Interviewer: What is the target, and where does the binder sit?

Designer: It is a Roadblock/LAMTOR2 domain-containing protein. An 86-residue helical minibinder lies against its N-terminal helix and neighbouring strands and loops. All structures and binding outcomes here are computed, not measured.

Interviewer: The target sequence is: MIDSKAIKAIISKFMQDEQTRAVIICDSEGLPIQSSYRGEQIEKTEEIAAYITALISRGKQTVEVLGEGRLNFVRLETDKGEVMIAPQEGLILIVLRNTTEI

The starting binder is: DDDDKFSFKDLRALLRAILRLLPQEVFPPDFEDDLEELKEEAEEYAKNGKDEDDDDDEEAKEVLELLDEILKAIKAAKERRKKKKQ

The predicted pose of the binder on its target:
Amino acid sequence: MIDSKAIKAIISKFMQDEQTRAVIICDSEGLPIQSSYRGEQIEKTEEIAAYITALISRGKQTVEVLGEGRLNFVRLETDKGEVMIAPQEGLILIVLRNTTEI
Amino acid sequence: DDDDKFSFKDLRALLRAILRLLPQEVFPPDFEDDLEELKEEAEEYAKNGKDEDDDDDEEAKEVLELLDEILKAIKAAKERRKKKKQ
Repeated sequence: MIDSKAIKAIISKFMQDEQTRAVIICDSEGLPIQSSYRGEQIEKTEEIAAYITALISRGKQTVEVLGEGRLNFVRLETDKGEVMIAPQEGLILIVLRNTTEI
Repeated sequence: DDDDKFSFKDLRALLRAILRLLPQEVFPPDFEDDLEELKEEAEEYAKNGKDEDDDDDEEAKEVLELLDEILKAIKAAKERRKKKKQ
């Protein structure tokens, strides 16, 4: 068993990237596992995980209907930047970033 | 706190997710140092599991391979980034 301390260190390192606003790890049911949100912002983790999990579930169904294989990655381009979502083996990594210049 | 423990299976999934981010060049500065520390921890766990016939040995091996792949990808991305800025 790997201590969650190592995982928390990984999240902390991602937050050192100036363009990264938040990092969330949740399971496929939307249960948060780790998050960069702290204190009174913890409710953002639950809200984001719930919406992203629902989006990913629908995306997986869409990919199956299209016959395109497995959903591996979703990138949402927004006015604030981007939301990158990597669903892997029942775990979902969510990264919110500011706009990249290119 | 006990709810926060990660298995090698969970770590494998996380590392695969990180690999999906690398083409976007989303990785922290000096990430290699933390990944090498994690690799050393995984190597120690695999050695202890080997002595005790641990079922996690195959997953620990996969984690070590993923860590090596990620380290290579970061090095390559840094070389591309450095070249672009010159």

What does S7A do in the binder's first helix?

Designer: S7 grazes target M1. Predicted affinity is about the same. Alanine rests against M1, but the binder's N-terminal contacts loosen, including hydrogen bonds to target I2 and S4.

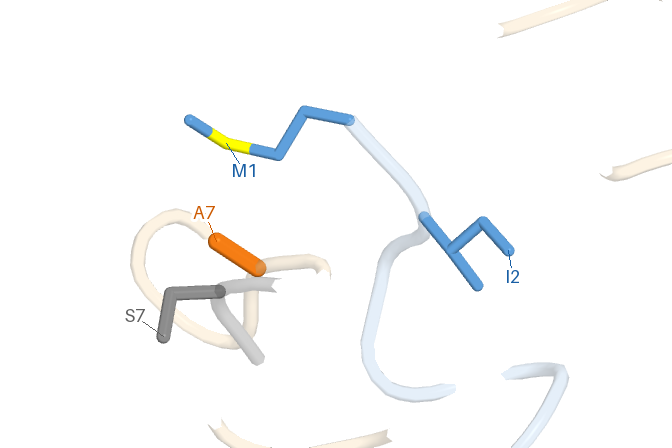
S7A near target M1 and I2, with the old side chain gray, the new orange and target residues blue. Throughout, dashed lines are the polar contacts of just the one model drawn; some don't hold up in repeat predictions, and the text doesn't count them.

Interviewer: And F27I, in the following loop?

Designer: F27 only brushes target F14 and D17. The modelled interaction hardly changes. Isoleucine just reaches D17, suggesting a peripheral position.

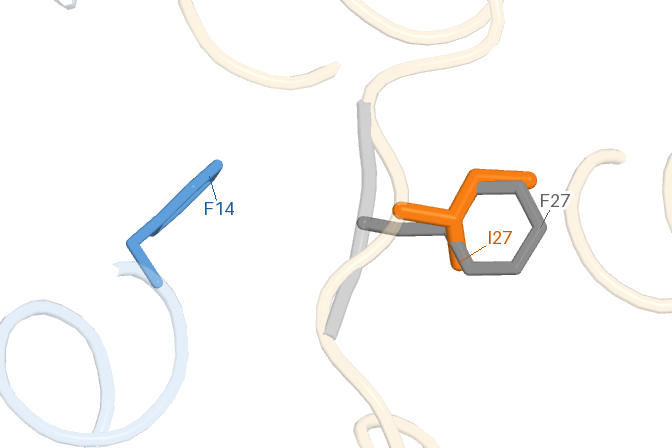
F27I beside target F14.

Interviewer: What about D4P, near the binder's N-terminus?

Designer: D4 makes a backbone hydrogen bond to target S4. Predicted affinity holds steady. Proline leans on S4 instead, so that bond seems dispensable.

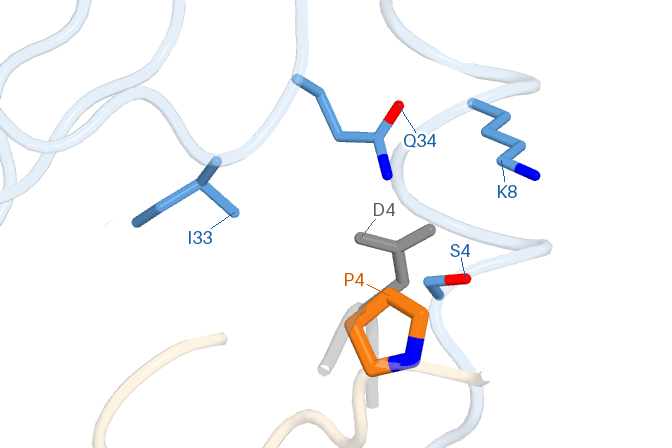
D4P with target S4, K8, I33 and Q34.

Interviewer: And the loop mutation P29E?

Designer: P29 lies against target Q16. Predicted affinity is similar. Glutamate finds no lasting partner, so the proline's contact probably contributes little.

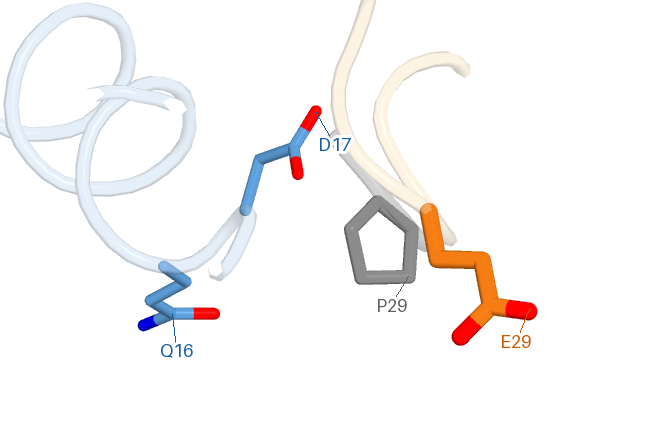
P29E near target Q16 and D17.

Interviewer: What happens with A17L in the first helix?

Designer: A17 sits against target Q88 and L93. The modelled interaction gets weaker. No reliable binding arrangement emerges, so I can only infer that leucine is too bulky here.

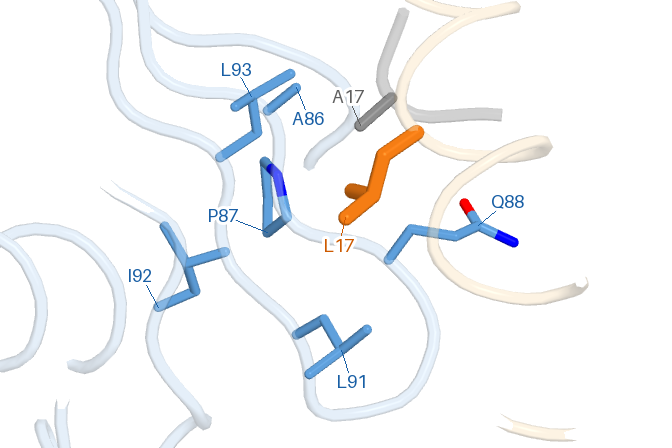
A17L among target A86, Q88, L91 and L93.

Interviewer: How do V26W, P29T and D34Y fare together?

Designer: In the loop, V26 touches target F14, M84 and R97, and P29 touches Q16. D34, in the second helix, meets target K13. Predicted affinity barely moves. Tryptophan adds target V95 and tyrosine adds A9 and I10, while threonine loses Q16 and the binder's N-terminal contacts loosen. Gains and losses may cancel.

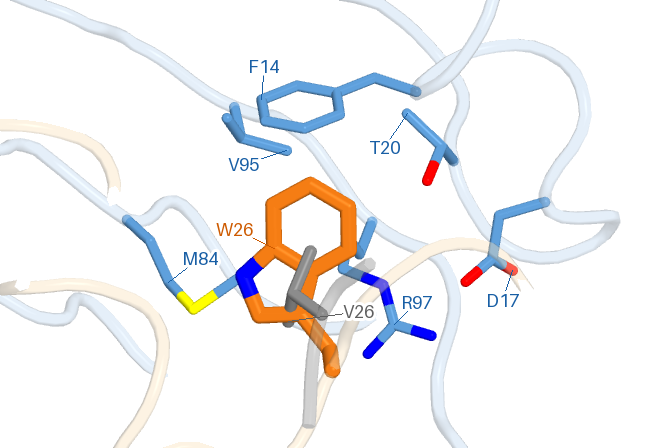
V26W with target F14, M84, V95 and R97.

Interviewer: And S7H, F8M and R20K, all in the first helix?

Designer: S7 grazes target M1, F8 contacts I2, and R20 contacts N72. This variant leaves predicted affinity essentially unchanged. Histidine settles against M1, methionine nearly loses I2, and lysine adds hydrogen bonds to target Q88 and the P87 backbone. Such bonds may only repay the cost of displacing water.

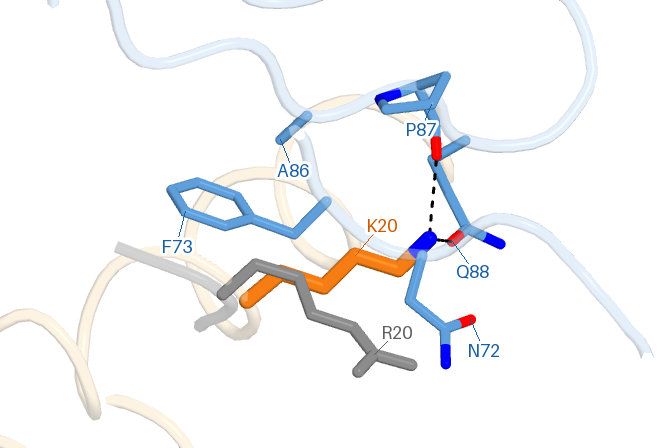
R20K with target N72, A86, P87 and Q88.

Interviewer: What about D34L alone?

Designer: D34 touches only target K13. Predicted affinity rises, and this variant replaces the start as the best design so far. Leucine covers A9, I10 and K13 on the target helix, and binder L14 also reaches I10, although the binder's N-terminal hydrogen bonds go. A nonpolar side chain probably suits this patch, including lysine's hydrocarbon stem. Tyrosine reaches the same residues, but its companion mutations obscure its effect.

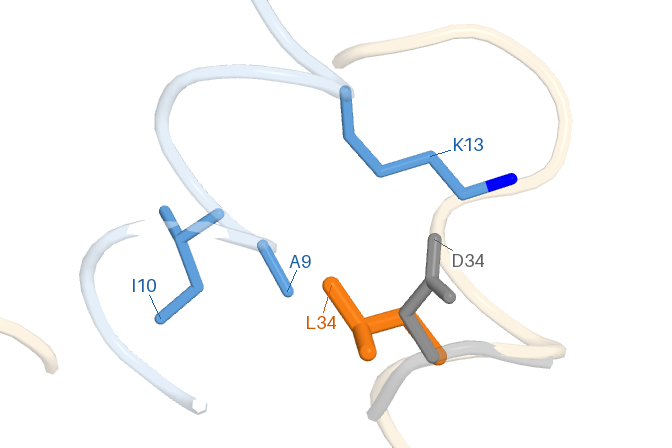
D34L against target A9, I10 and K13.

Interviewer: With L34 kept, what do F6L, S7E and L14K do?

Designer: F6 and S7 now skim target D3, while L14 nestles among I7, I10, I25, L91 and L93. Predicted affinity falls sharply. Binder positions 6 and 7 disengage, and lysine hydrogen-bonds to target Q34 but loses I10, L91 and L93. Burying a charge in that hydrophobic pocket is the likely cost, though the variant does not isolate it.

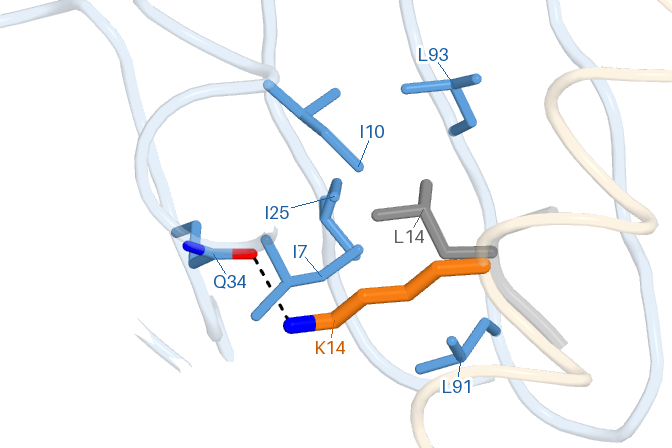
L14K among target I7, I10, I25, Q34, L91 and L93.

Interviewer: And L34I?

Designer: L34 spans target A9, I10 and K13. Predicted affinity is lower. Both the new isoleucine and binder L14 miss I10, and binder P29 loses its contacts. Branching nearer the backbone seems to fit this patch less well.

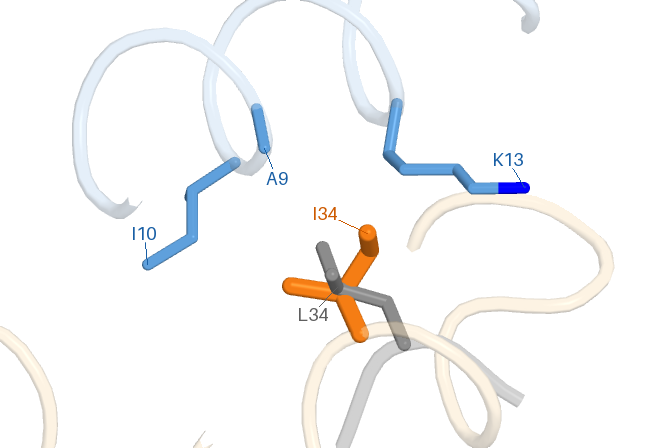
L34I beside target A9, I10 and K13.

Interviewer: What does R20Q do?

Designer: R20 rests on target N72. The modelled interaction stays comparable. Glutamine only brushes N72, F73, A86 and Q88, suggesting that arginine's charge is unnecessary.

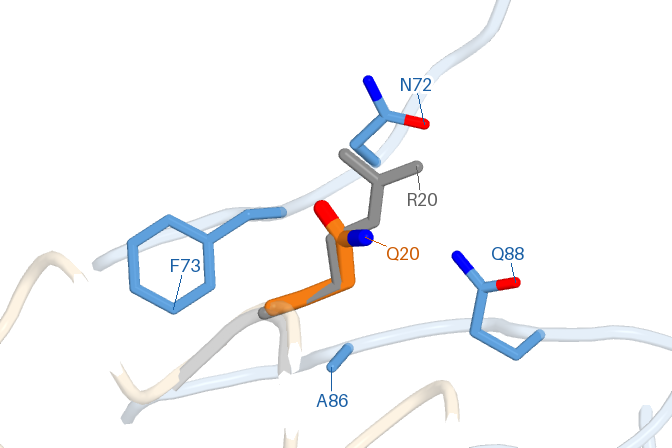
R20Q near target N72, F73, A86 and Q88.

Interviewer: How about S7A, D10K and I74V together?

Designer: S7 and D10 lightly touch target D3 and L91 respectively, while I74, in the third helix, has no stable target contact. The modelled interaction gets stronger, so all three carry forward. Alanine lies against D3, lysine against target I33, and binder L11 gains target A6; valine stays off the interface. Lysine's long hydrocarbon stem may help, but no mutation can take sole credit, and S7A alone is neutral in the starting design.

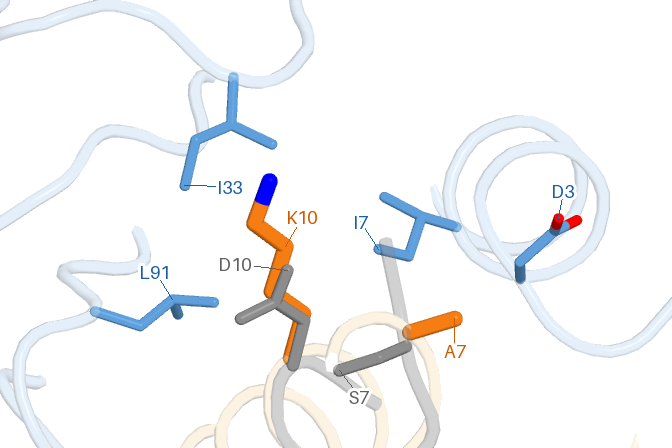
D10K and S7A with target D3, I7, I33 and L91.

Interviewer: What about I18W, P28W and L38T?

Designer: I18 in the first helix contacts target I10 and F14, P28 in the loop contacts K13 and F14, and L38 in the second helix contacts A6 and I10. Predicted affinity is far lower than for the best design so far, with no dependable model of the complex. The tryptophans may crowd the target helix while threonine removes nonpolar surface, but their effects cannot be separated.

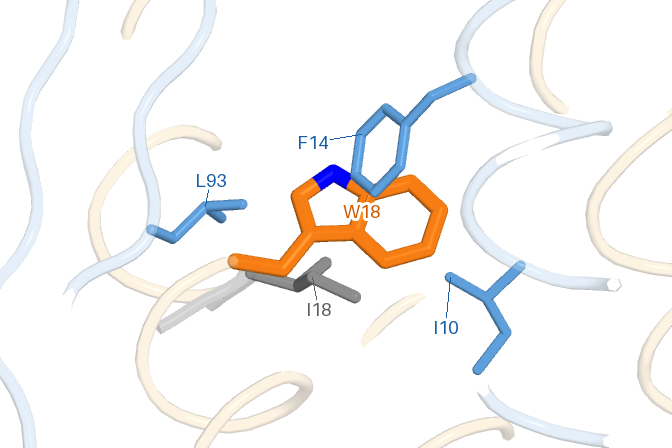
I18W near target I10, F14 and L93.

Interviewer: And R20I?

Designer: R20 touches target N72 and sits near target R70, another positive charge. Predicted affinity is higher, making this the best design so far. Isoleucine fits against N72, F73 and Q88. Binder L21 trades target F14 for A86, and binder V26 gains target V95. Since glutamine also removes the charge without benefit, the added nonpolar packing probably matters more than relieving repulsion.

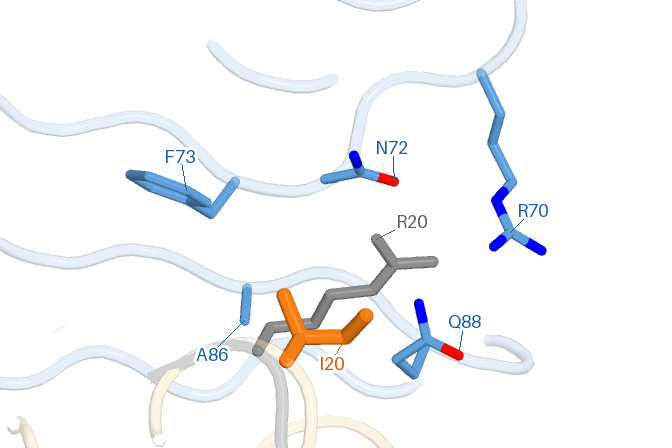
R20I with target R70, N72, F73 and Q88.

Interviewer: Keeping I20, what happens with L21I next door?

Designer: L21 lies on target F73, M84, A86 and L93, all in strands. The modelled interaction gets much weaker. Isoleucine picks up target F14 but loses M84 and A86, and binder V26 loses V95. Leucine's shape apparently reaches across this surface better.

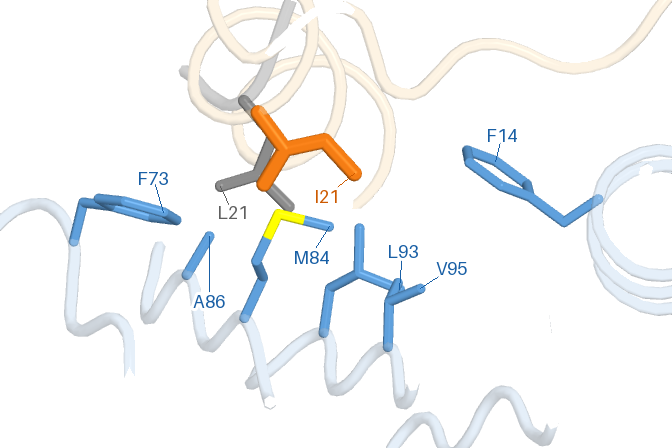
L21I among target F14, F73, M84, A86 and L93.

Interviewer: And R16K, L38I and A77M?

Designer: R16 touches target Q88 and forms a salt bridge with E89. L38 meets target A6 and I10, and A77, in the third helix, has no steady target partner. Predicted affinity falls. The replacements keep the same contacts, so these don't explain it. Elsewhere, binder L21 loses target M84 and binder V26 loses V95, which may reflect a shifted fit.

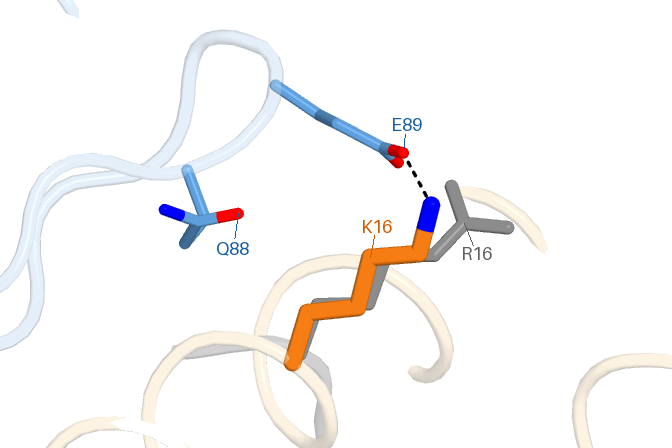
R16K beside target Q88 and E89.

Interviewer: What does A13S do in the first helix?

Designer: A13 contacts target E89 and L91. Predicted affinity stays level, so alanine remains. Serine keeps L91 and hydrogen-bonds to E89, perhaps an even exchange for bonds to water.

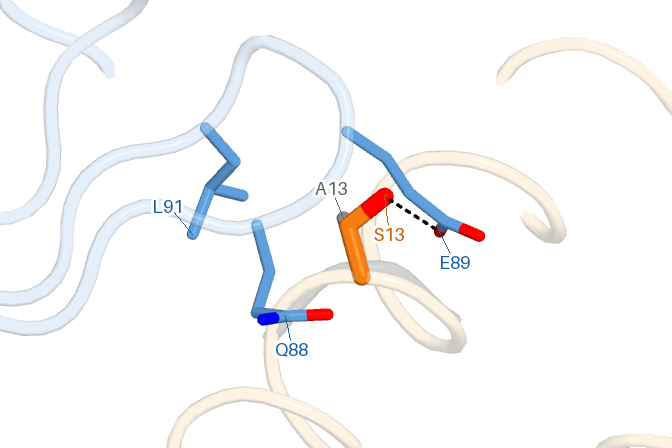
A13S with target Q88, E89 and L91.

Interviewer: Which design is best overall?

Designer: The one carrying S7A, D10K, R20I, D34L and I74V. Its predicted affinity is far higher than the start's, and its interface is modelled with confidence.

Its sequence is: DDDDKFAFKKLRALLRAILILLPQEVFPPDFEDLLEELKEEAEEYAKNGKDEDDDDDEEAKEVLELLDEILKAVKAAKERRKKKKQ

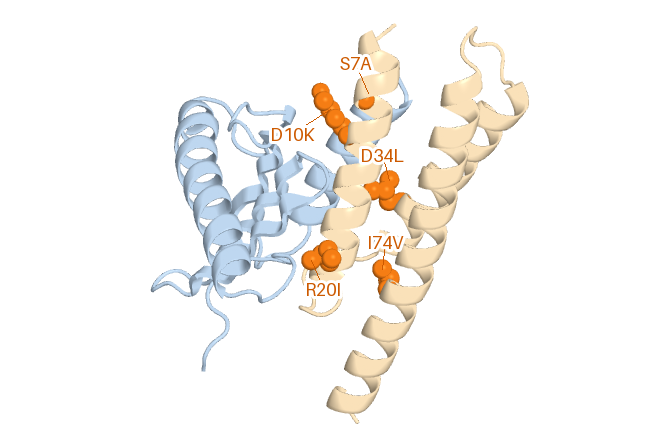
The final complex, with the target pale blue, the binder pale orange and side chains that differ from the start as orange spheres.

Interviewer: So what does this target want from a binder?

Designer: The predictions favor closely fitted nonpolar side chains. On the binder's first helix, that means leucine at 14 in the hydrophobic pocket, a small alanine at 17, and isoleucine at 20 and leucine at 21 around target F73. Against the target helix, they favor leucine at 34, alongside binder I18, P28 and L38. Binder R12 and R16 supply salt bridges to target E89, while binder positions 4, 7, 13, 27 and 29 tolerate at least some change.

They disfavor isoleucine at 21 or 34 and extra bulk at 17. Less certainly, because the mutations come in groups, they argue against charge at 14, tryptophan at 18 or 28, and replacing leucine at 38.